# Reading the interface between a minibinder and a VOC domain protein

The surface this binder covers is a patch of β-sheet bordered by proline-containing loops, on a VOC domain-containing protein from Pseudomonadota. An 80-residue minibinder runs its first strand along one of the target's strands and lays a helix across the neighboring side chains. Structures and effects on binding are all computed, reflecting how a structure prediction model judges the interface, and none is measured.

Target sequence: MHHILAAALCGAAPAAWLGGSVEAQAQTPSAPAAASRGAVIGAAVHVADLSKSLKFYRDALGMRVMAQFNPPSSADKSRPDTVLNFGNGPADTMLMLLGDREAGGPRKIEHGFGFARVVLRLPNLALVNESLRAHGFPAGEIKGAHGTVTLMMLTDPDGYTVEIIQG

Starting binder: SSEEDFEVIVDVDPEKNKVTVTFNRKSGAPPPTDEEKAFYLEGIKYNLPVIVDRWLEAAGEPDVELDYENVEIEVVEAEA

Folding the sequences together gives this model.
């Protein structure tokens, strides 16, 4: 129910990005400077258990599954690569959950020093914690200091750190 | 939610320069509305090179490229 209404509202945006140059004639040439300077449009992480990852990102955190892939070489159709976003519009940043399709099953996810965390923005961290608990995940410790950003750090099912900033 | 009613599956055919977006309805669910399809299609089209590149990498063909100026995008409704 809830996502159907959001999907219907977002459906009104498609013509804008398809015809942007014509309609943007009334706004700015070649798009706003911030948008035309580039963007980080997403991240991709390997996941060992897509069902559990979806319980975390989709069910507890409210992301949407925008698309899934099962290419012909995939031996395990139950582990499609999965594109997530929050469903606010076509330019939303993506989080891609990549299933491990190797023979012998999913590889163990190893974490080195290099990749630190994914950062998400959500409007109400107390409600996020209620949802995390309802879906069987530990709540995060909500932190804030001196009128600064309110945040918490979570660990996803594969051990990736997820920072949630309230806003 | 729409995710309870259907899955959105993307497939690429590089030989035909075609991308197929399938709205695969779950058993007993209503068909997707035009508004629902437009929502998913707009996001997919906006990000099409990233989505296709990932599909091709997953298929073991990371060096293949589509002609995005002439790509055919086919929308299919199916039932599980």
């Amino acid at each position: 129910m809830h996502h159907i209404l959001a999907a219907a509202l977002c459906g009104a945006a498609p013509a804008a990005w398809l015809g942007g140059s014509v309609e943007a004639q009334a706004q700015t040439p070649s798009a706003p400077a911030a948008a035309s300077r580039g963007a980080v449009i997403g991240a991709a992480v390997h996941v060992a258990d897509l069902s559990k990852s979806l319980k975390f990102y989709r069910d507890a955190l409210g992301m949407r599954v925008m698309a899934q892939f099962n290419p012909p070489s995939s031996a395990d159709k139950s582990r499609p690569d999965t594109v997530l976003n929050f469903g606010n519009g076509p330019a939303d940043t993506m989080l891609m959950l990549l299933g491990d399709r190797e023979a012998g099953g999913p590889r163990k996810i190893e974490h080195g020093f290099g990749f630190a965390r994914v950062v998400l923005r959500l409007p109400n961290l107390a409600l996020v914690n209620e949802s995390l608990r309802a879906h069987g995940f530990p709540a995060g410790e909500i932190k804030g200091a001196h009128g600064t950003v309110t945040l918490m750090m979570l660990t996803d099912p594969d051990g990736y750190t997820v920072e949630i900033i309230q806003g | 939610s729409s995710e309870e009613d259907f899955e959105v599956i993307v497939d690429v055919d590089p030989e035909k320069n075609k991308v197929t977006v399938t709205f695969n309805r779950k058993s007993g669910a209503p068909p997707p509305t035009d508004e629902e399809k437009a929502f998913y299609l707009e996001g997919i089209k906006y990000n099409l090179p990233v989505i296709v590149d990932r599909w091709l990498e997953a298929a073991g063909e990371p060096d293949v490229e589509l002609d995005y100026e002439n790509v055919e995008i086919e929308v299919v409704e199916a039932e599980a």

Each candidate makes two swaps in the working design, the best binder up to that point, and is compared with it. Swaps always refer to binder residues.

## The paired strand and the long helix

As a result of p.Val10Trp/p.Glu42Val, predicted affinity drops sharply. The binder's Val10 hydrogen-bonds through its backbone to target Gln68 and leans on Phe69, while its Glu42 rests against target Pro90. The candidate has no reliable placement on the target, so its contacts cannot be read. An indole may be too bulky for the paired strand, though either swap could be responsible.

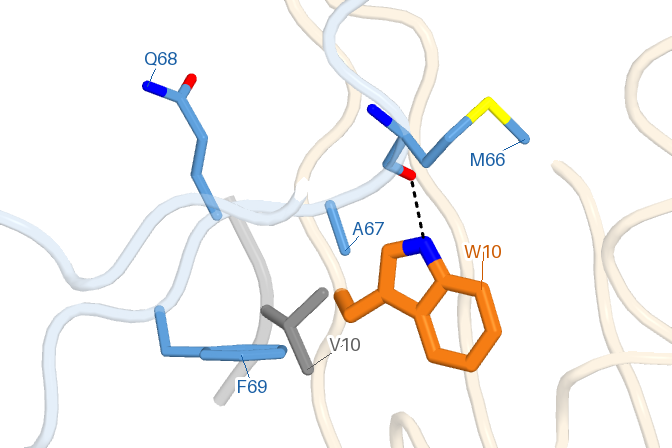
The p.Val10Trp swap near target Ala67, Gln68 and Phe69, with the old side chain gray, the new one orange and target residues blue. Each close-up shows one of several predicted models, with close polar atoms joined by dashes; only those that persist from model to model count as bonds in the text.

The thing to know about p.Glu36Lys/p.Phe39Tyr is that it leaves the predicted interaction about where it was. Helix position 36 makes no lasting contact with either charge. Tyr39 keeps the phenylalanine's contact with target Gly87, adds a hydrogen bond to that backbone and reaches Arg64. But the binder shifts, and its Glu3 loses hold of target Arg64 and Val65. Gains and losses may cancel, and neither swap is kept.

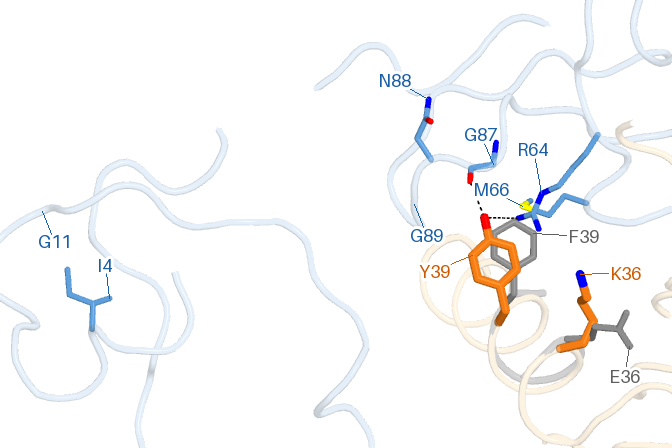
The p.Phe39Tyr and p.Glu36Lys swaps, with target Arg64, Met66 and Gly87.

Computed against the working design, p.Ile9Asn/p.Arg54Asn is negative for binding. On the binder's strand, Ile9 only grazes target Gln68. On its helix, Arg54 lies against target Phe69 and Leu98 and forms a salt bridge with Asp81, despite the like charge of Arg101 nearby. The new arrangement is uncertain, but asparagine is short and neutral, so losing arginine's reach and charge is a plausible cost.

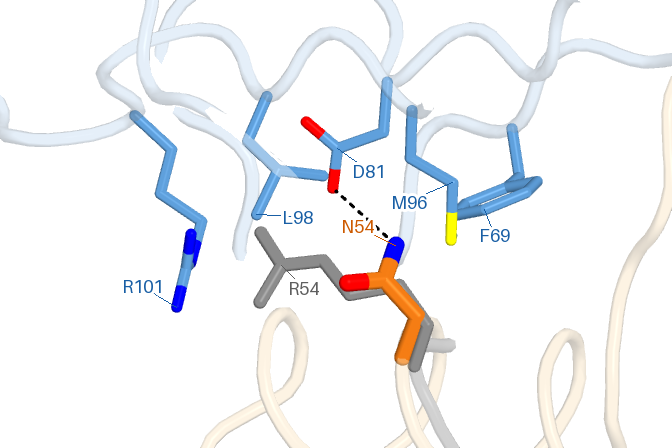
The p.Arg54Asn swap, with target Phe69, Asp81, Leu98 and Arg101.

## The helix and the proline loops

Following p.Tyr46His/p.Ala58Val, the binder is predicted to bind more strongly. Its His46 sits against target Pro90 and Ala91, as the tyrosine did. Its Val58 keeps the contact with target Pro71 and the backbone hydrogen bond to Ser73, and now reaches Arg101. The binder shifts, costing its Asn47 a hydrogen bond to the target's Pro90 backbone. Valine's extra nonpolar surface may help, but the swaps cannot be separated. Both enter the working design.

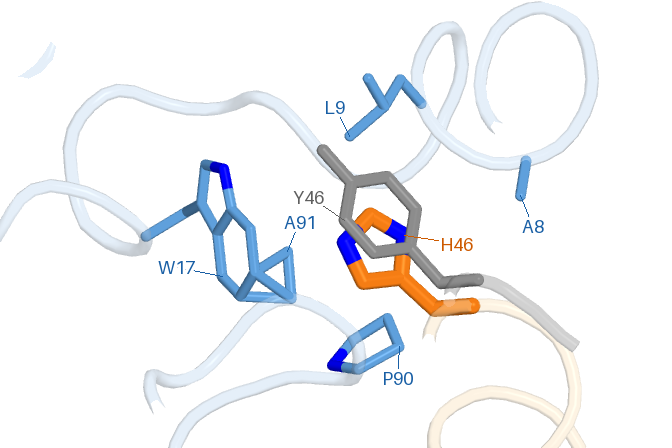
The p.Tyr46His swap, with target Pro90 and Ala91.

With p.Ile9Asn/p.Trp55Tyr, the modelled affinity rises. Binder position 9 still just brushes target Gln68. Tyr55 holds on to target Phe69 and Pro71, typical partners for an aromatic ring, but gives up the tryptophan's contact with Pro72. The contacts do not explain the gain. Both swaps are carried forward, and since Asn9 is tolerated here, the earlier loss points more toward p.Arg54Asn.

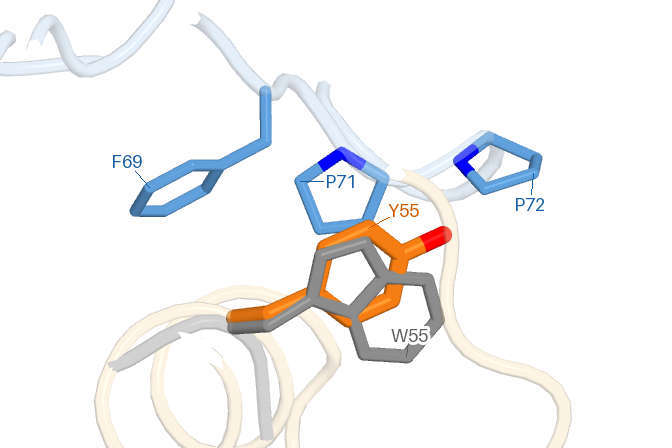
The p.Trp55Tyr swap, with target Phe69, Pro71 and Pro72.

## The middle of the helix and the sheet beneath

Predicted binding strength for the p.Val50Tyr/p.Ile51Leu variant seems far lower than for the working design. Both residues gain partners: Tyr50 adds target Met96 to Met94, and Leu51 adds target Met66 to Phe69. Elsewhere, despite some new polar contacts, binder Ile44 leaves target Ala67, Glu3 leaves Val65, and Arg54 sits less snugly against Asp81. The new shapes may disturb how the helix settles on the sheet.

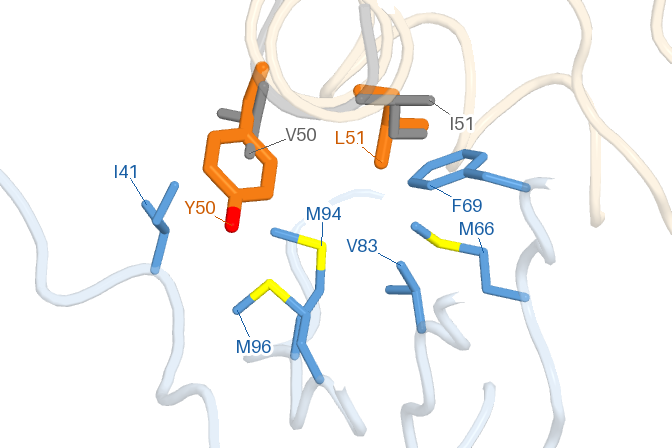
The p.Val50Tyr and p.Ile51Leu swaps near target Met66, Phe69, Met94 and Met96, with the old binder laid onto the new pose.

As a result of p.Val10Thr/p.Arg54Ile, computed affinity falls steeply. No trustworthy complex emerges. Threonine is about valine's size but puts a hydroxyl on the binder strand that pairs with target Gln68. Isoleucine could suit the target's nonpolar Phe69, Met96 and Leu98, but cannot replace the salt bridge to Asp81. Either change could account for the loss.

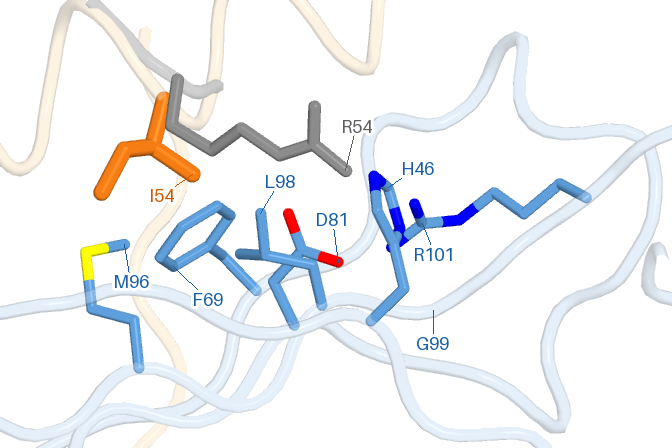
The p.Arg54Ile swap near target Phe69, Asp81, Met96 and Leu98, with the variant laid onto the earlier design's pose.

## The end of the helix and the Pro71 loop

The thing to know about p.Tyr55Ile/p.Ala59Ile is that it greatly weakens the predicted interaction. In the working design, Tyr55 and Ala59 both touch target Pro71, and the tyrosine also meets Phe69. The candidate's position is unresolved. It may miss the flat ring at 55, or the bulkier residue at 59 may crowd the loop.

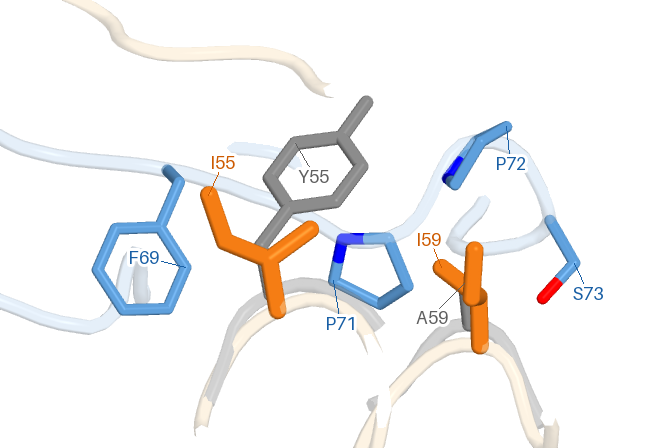
The p.Tyr55Ile and p.Ala59Ile swaps, with target Phe69, Pro71, Pro72 and Ser73.

Computed against the working design, p.Glu7Ser/p.Ala59Ser comes out flat for binding. The binder's strand loses a glancing contact between position 7 and target Gln68, while Ser59 meets target Pro71 just as alanine did. A small side chain seems sufficient there, even a polar one. The working design is unchanged.

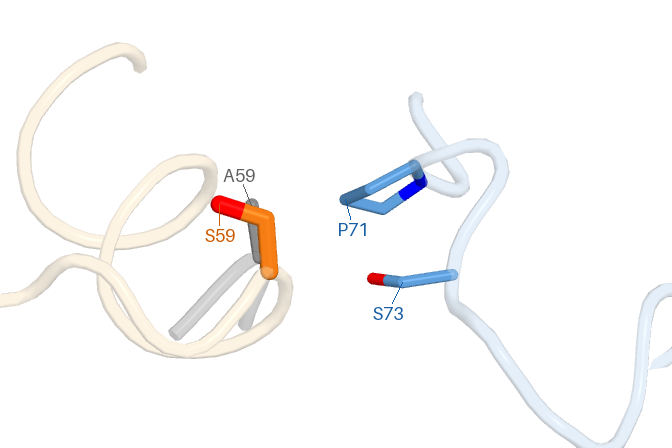
The p.Ala59Ser swap, with target Pro71 and Ser73.

## Polar residues along the interface

Following p.Asp11Ser/p.Asn47Asp, the binder is expected to bind much more weakly. Its Asp11 only skims target Asn70 and Pro72, whereas its Asn47 lies against target Met94. The candidate cannot be placed with confidence. Aspartate at 47 would bring a negative charge close to that methionine and to target Asp92, a likely penalty, although the swap at 11 may contribute.

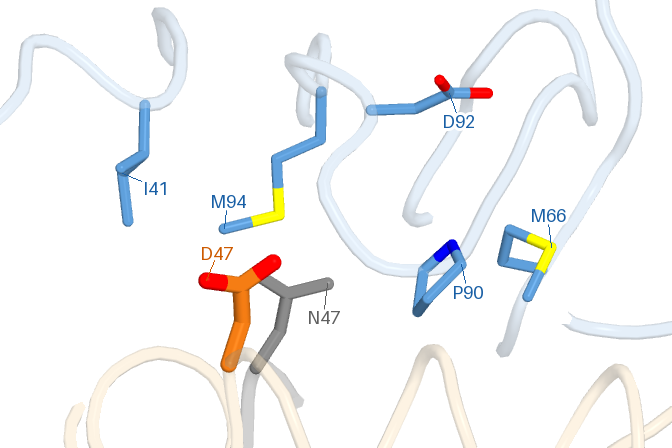
The p.Asn47Asp swap, with target Ile41, Pro90, Asp92 and Met94.

With p.Glu3Ala/p.Glu7Asp, predicted affinity stays about where it was. The binder's Glu3, in a loop, touches target Arg64 and Val65 and hydrogen-bonds to the Val65 backbone. Alanine gives that up for a faint contact with target Arg58, and Asp7 finds no stable partner. These peripheral contacts appear to count for little. Neither swap is adopted.

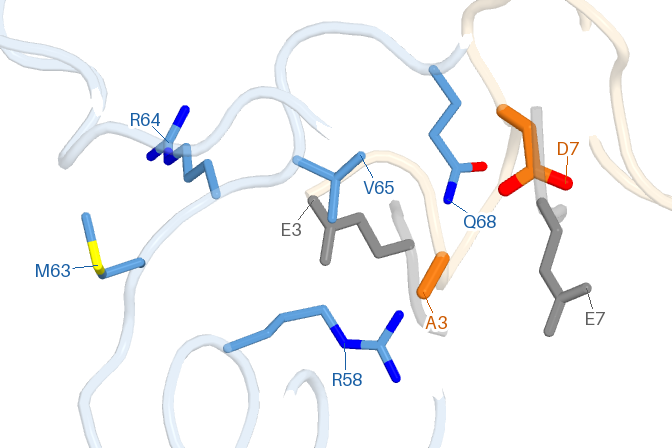
The p.Glu3Ala and p.Glu7Asp swaps, with target Arg58, Arg64, Val65 and Gln68.

Modelled binding strength for the p.Asn9Met/p.Arg54Gln variant seems lower than for the working design. Met9 makes fuller contact than asparagine did, covering target Gln68 and Phe69. Gln54 still lies on target Phe69, Met96 and Leu98, but its salt bridge with Asp81 becomes a neutral hydrogen bond. With so much of the packing preserved, the missing charge is the likeliest explanation, though Met9 is not tried separately.

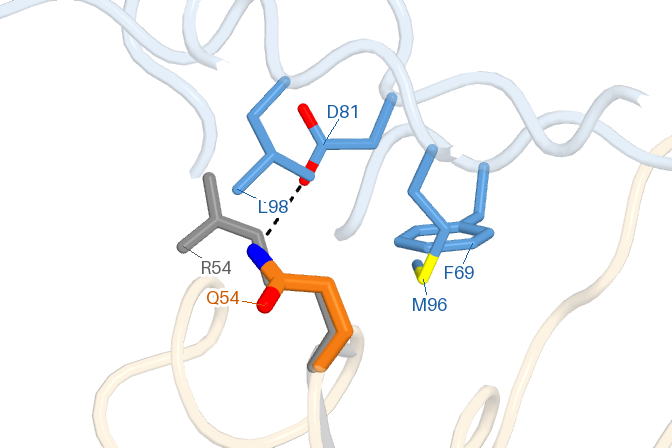
The p.Arg54Gln swap near target Phe69, Asp81, Met96 and Leu98, with the old binder laid onto the new pose.

## The strand beside Gln68

As a result of p.Asn9Gln/p.Val10Thr, predicted affinity decreases sharply. There is no dependable structure to inspect. Glutamine only lengthens a side chain that hardly meets target Gln68, at a position that has already accepted both isoleucine and asparagine. Suspicion therefore falls on Thr10, whose hydroxyl may sit poorly where the strands pair.

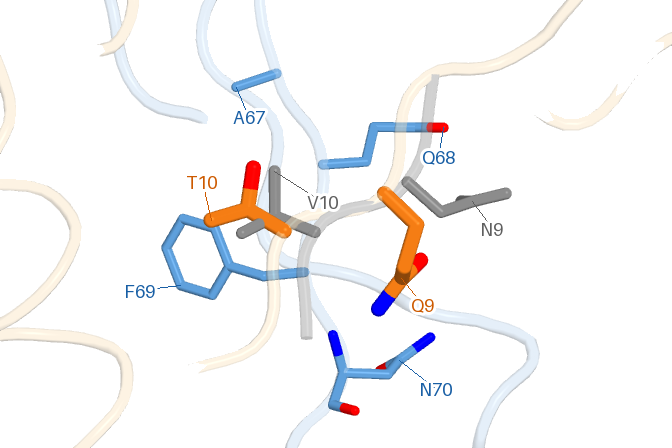
The p.Val10Thr and p.Asn9Gln swaps, with target Ala67, Gln68, Phe69 and Asn70.

The thing to know about p.Val10Tyr/p.Val50Ile is that it is predicted to weaken the interaction severely. Both binder valines grow, one beside target Gln68 and the other over target Met94, and the docking becomes uncertain. The ring at 10 is the more drastic change, but a tight fit at 50 would also agree with the earlier tyrosine result there.

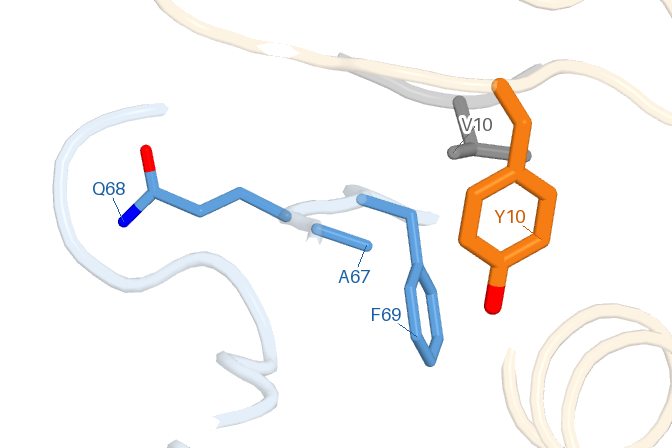
The p.Val10Tyr swap, with target Ala67, Gln68 and Phe69.

## Around Met94, Pro90 and Phe69

Computed against the working design, p.Ile44Met/p.Asn47Tyr is positive for binding. Where the binder's Asn47 touched only target Met94, Tyr47 also reaches Ile41 and Val83, and hydrogen-bonds to Asn85 and the backbones of Pro90 and Asp92. Binder Phe39 and Tyr40 pick up target Arg64, while His46 loses target Pro90 and Arg54 loses Met96. Met44 gives up the isoleucine's contact with target Ala67 and finds no other, so the ring filling a largely nonpolar pocket is the probable source of the gain. Both swaps join the working design.

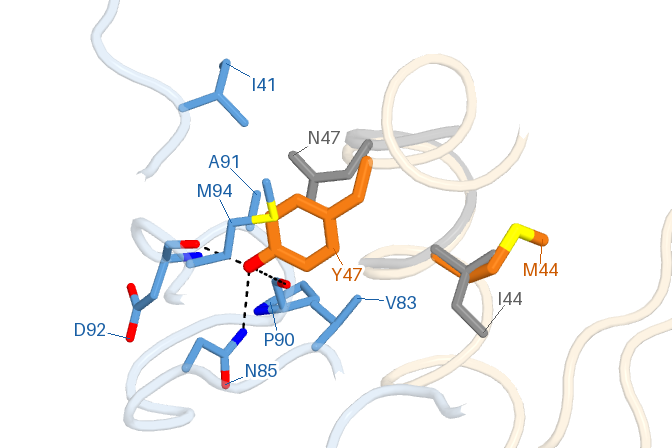
The p.Asn47Tyr and p.Ile44Met swaps near target Ile41, Val83, Asn85 and Met94, with the old binder laid onto the new pose.

Following p.Val10Trp/p.Glu42Tyr, the binder is predicted to bind far more weakly. Trp10 keeps the backbone hydrogen bond to target Gln68 and adds Ala67, while Tyr42 covers target Ala91 as well as Pro90. The binder's Tyr47 loses its hydrogen bond to the Pro90 backbone. These modest changes do not explain so large a drop, but it matches every other candidate that replaces Val10.

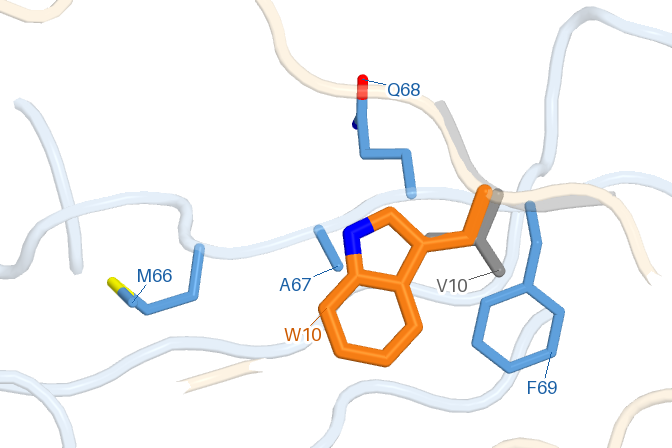
The p.Val10Trp swap, with target Met66, Ala67, Gln68 and Phe69.

With p.Tyr47Phe/p.Tyr55Trp, computed affinity holds roughly steady. Phe47 stays against target Ile41 and Met94 and trades Val83 for Ala91, but loses the tyrosine's hydrogen bonds. Trp55 regains target Pro72. Unless the swaps offset each other, the ring at 47 seems to matter more than its hydroxyl. The working design keeps both tyrosines.

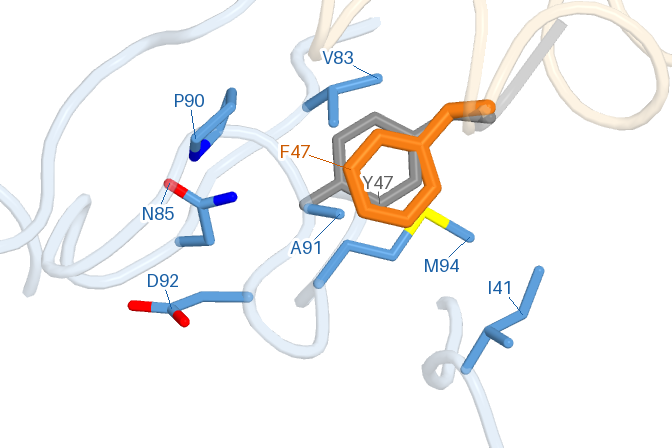
The p.Tyr47Phe swap, with target Ile41, Val83, Asn85, Ala91 and Met94.

Predicted binding strength for the p.Glu42Trp/p.Arg54Ser variant seems far below that of the working design. No convincing binding mode is found. Serine is too short to cover target Phe69 and Leu98 as arginine does, and has no charge to offer Asp81. Tryptophan beside target Pro90 may add to the damage.

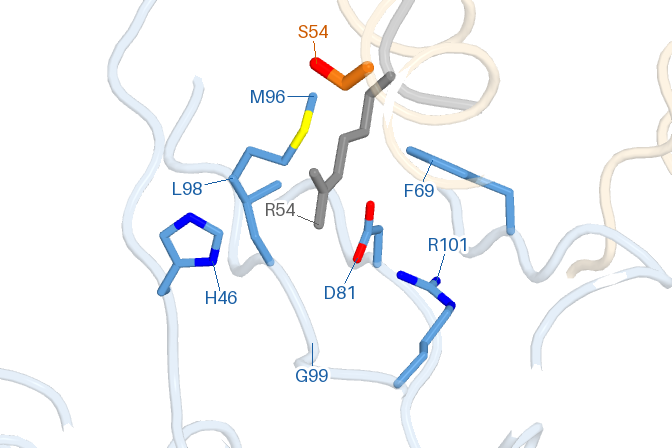
The p.Arg54Ser swap near target Phe69, Asp81 and Leu98, with the variant laid onto the earlier design's pose.

## The whole interface

The best design overall carries p.Ile9Asn/p.Ile44Met/p.Tyr46His/p.Asn47Tyr/p.Trp55Tyr/p.Ala58Val. It is predicted to bind far better than the starting binder, and its interface is modelled with confidence.

Final binder: SSEEDFEVNVDVDPEKNKVTVTFNRKSGAPPPTDEEKAFYLEGMKHYLPVIVDRYLEVAGEPDVELDYENVEIEVVEAEA

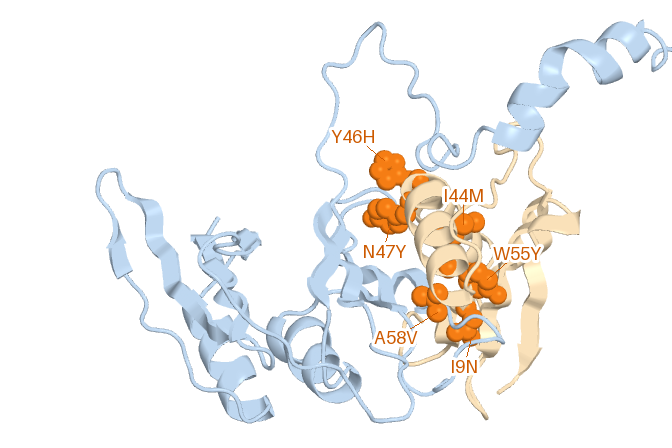
The final complex, with the target pale blue, the binder pale orange and side chains that differ from the start as orange spheres.

What does this target want from a binder? Since swaps always come in pairs, the lessons for single positions are inferences. The predictions favor a strand whose backbone pairs with target Gln68 at binder positions 8 and 10, with valine at 10. Every candidate with an aromatic or threonine there fares much worse.

On the helix, they favor an aromatic ring at 47, in the pocket by target Ile41 and Met94, and disfavor aspartate there. They favor arginine at 54, long enough to lie across target Phe69 and Leu98 and charged to pair with Asp81. Every neutral replacement tried comes with a predicted loss. Position 55 suits tyrosine or tryptophan against target Phe69 and Pro71, with valine at 58 and a small residue at 59 alongside.

The binder's Val50 and Ile51 are best left compact and nonpolar against the sheet, and its Phe39 and Tyr40 cover target Arg64 and Met66. Changes at Glu42 also accompany losses, but always alongside a swap at 10 or 54, so its role remains open. Binder positions 3, 7, 9 and 36 look more forgiving. Throughout, the predictions argue against adding bulk simply to touch more of the target, especially at 10 and 50.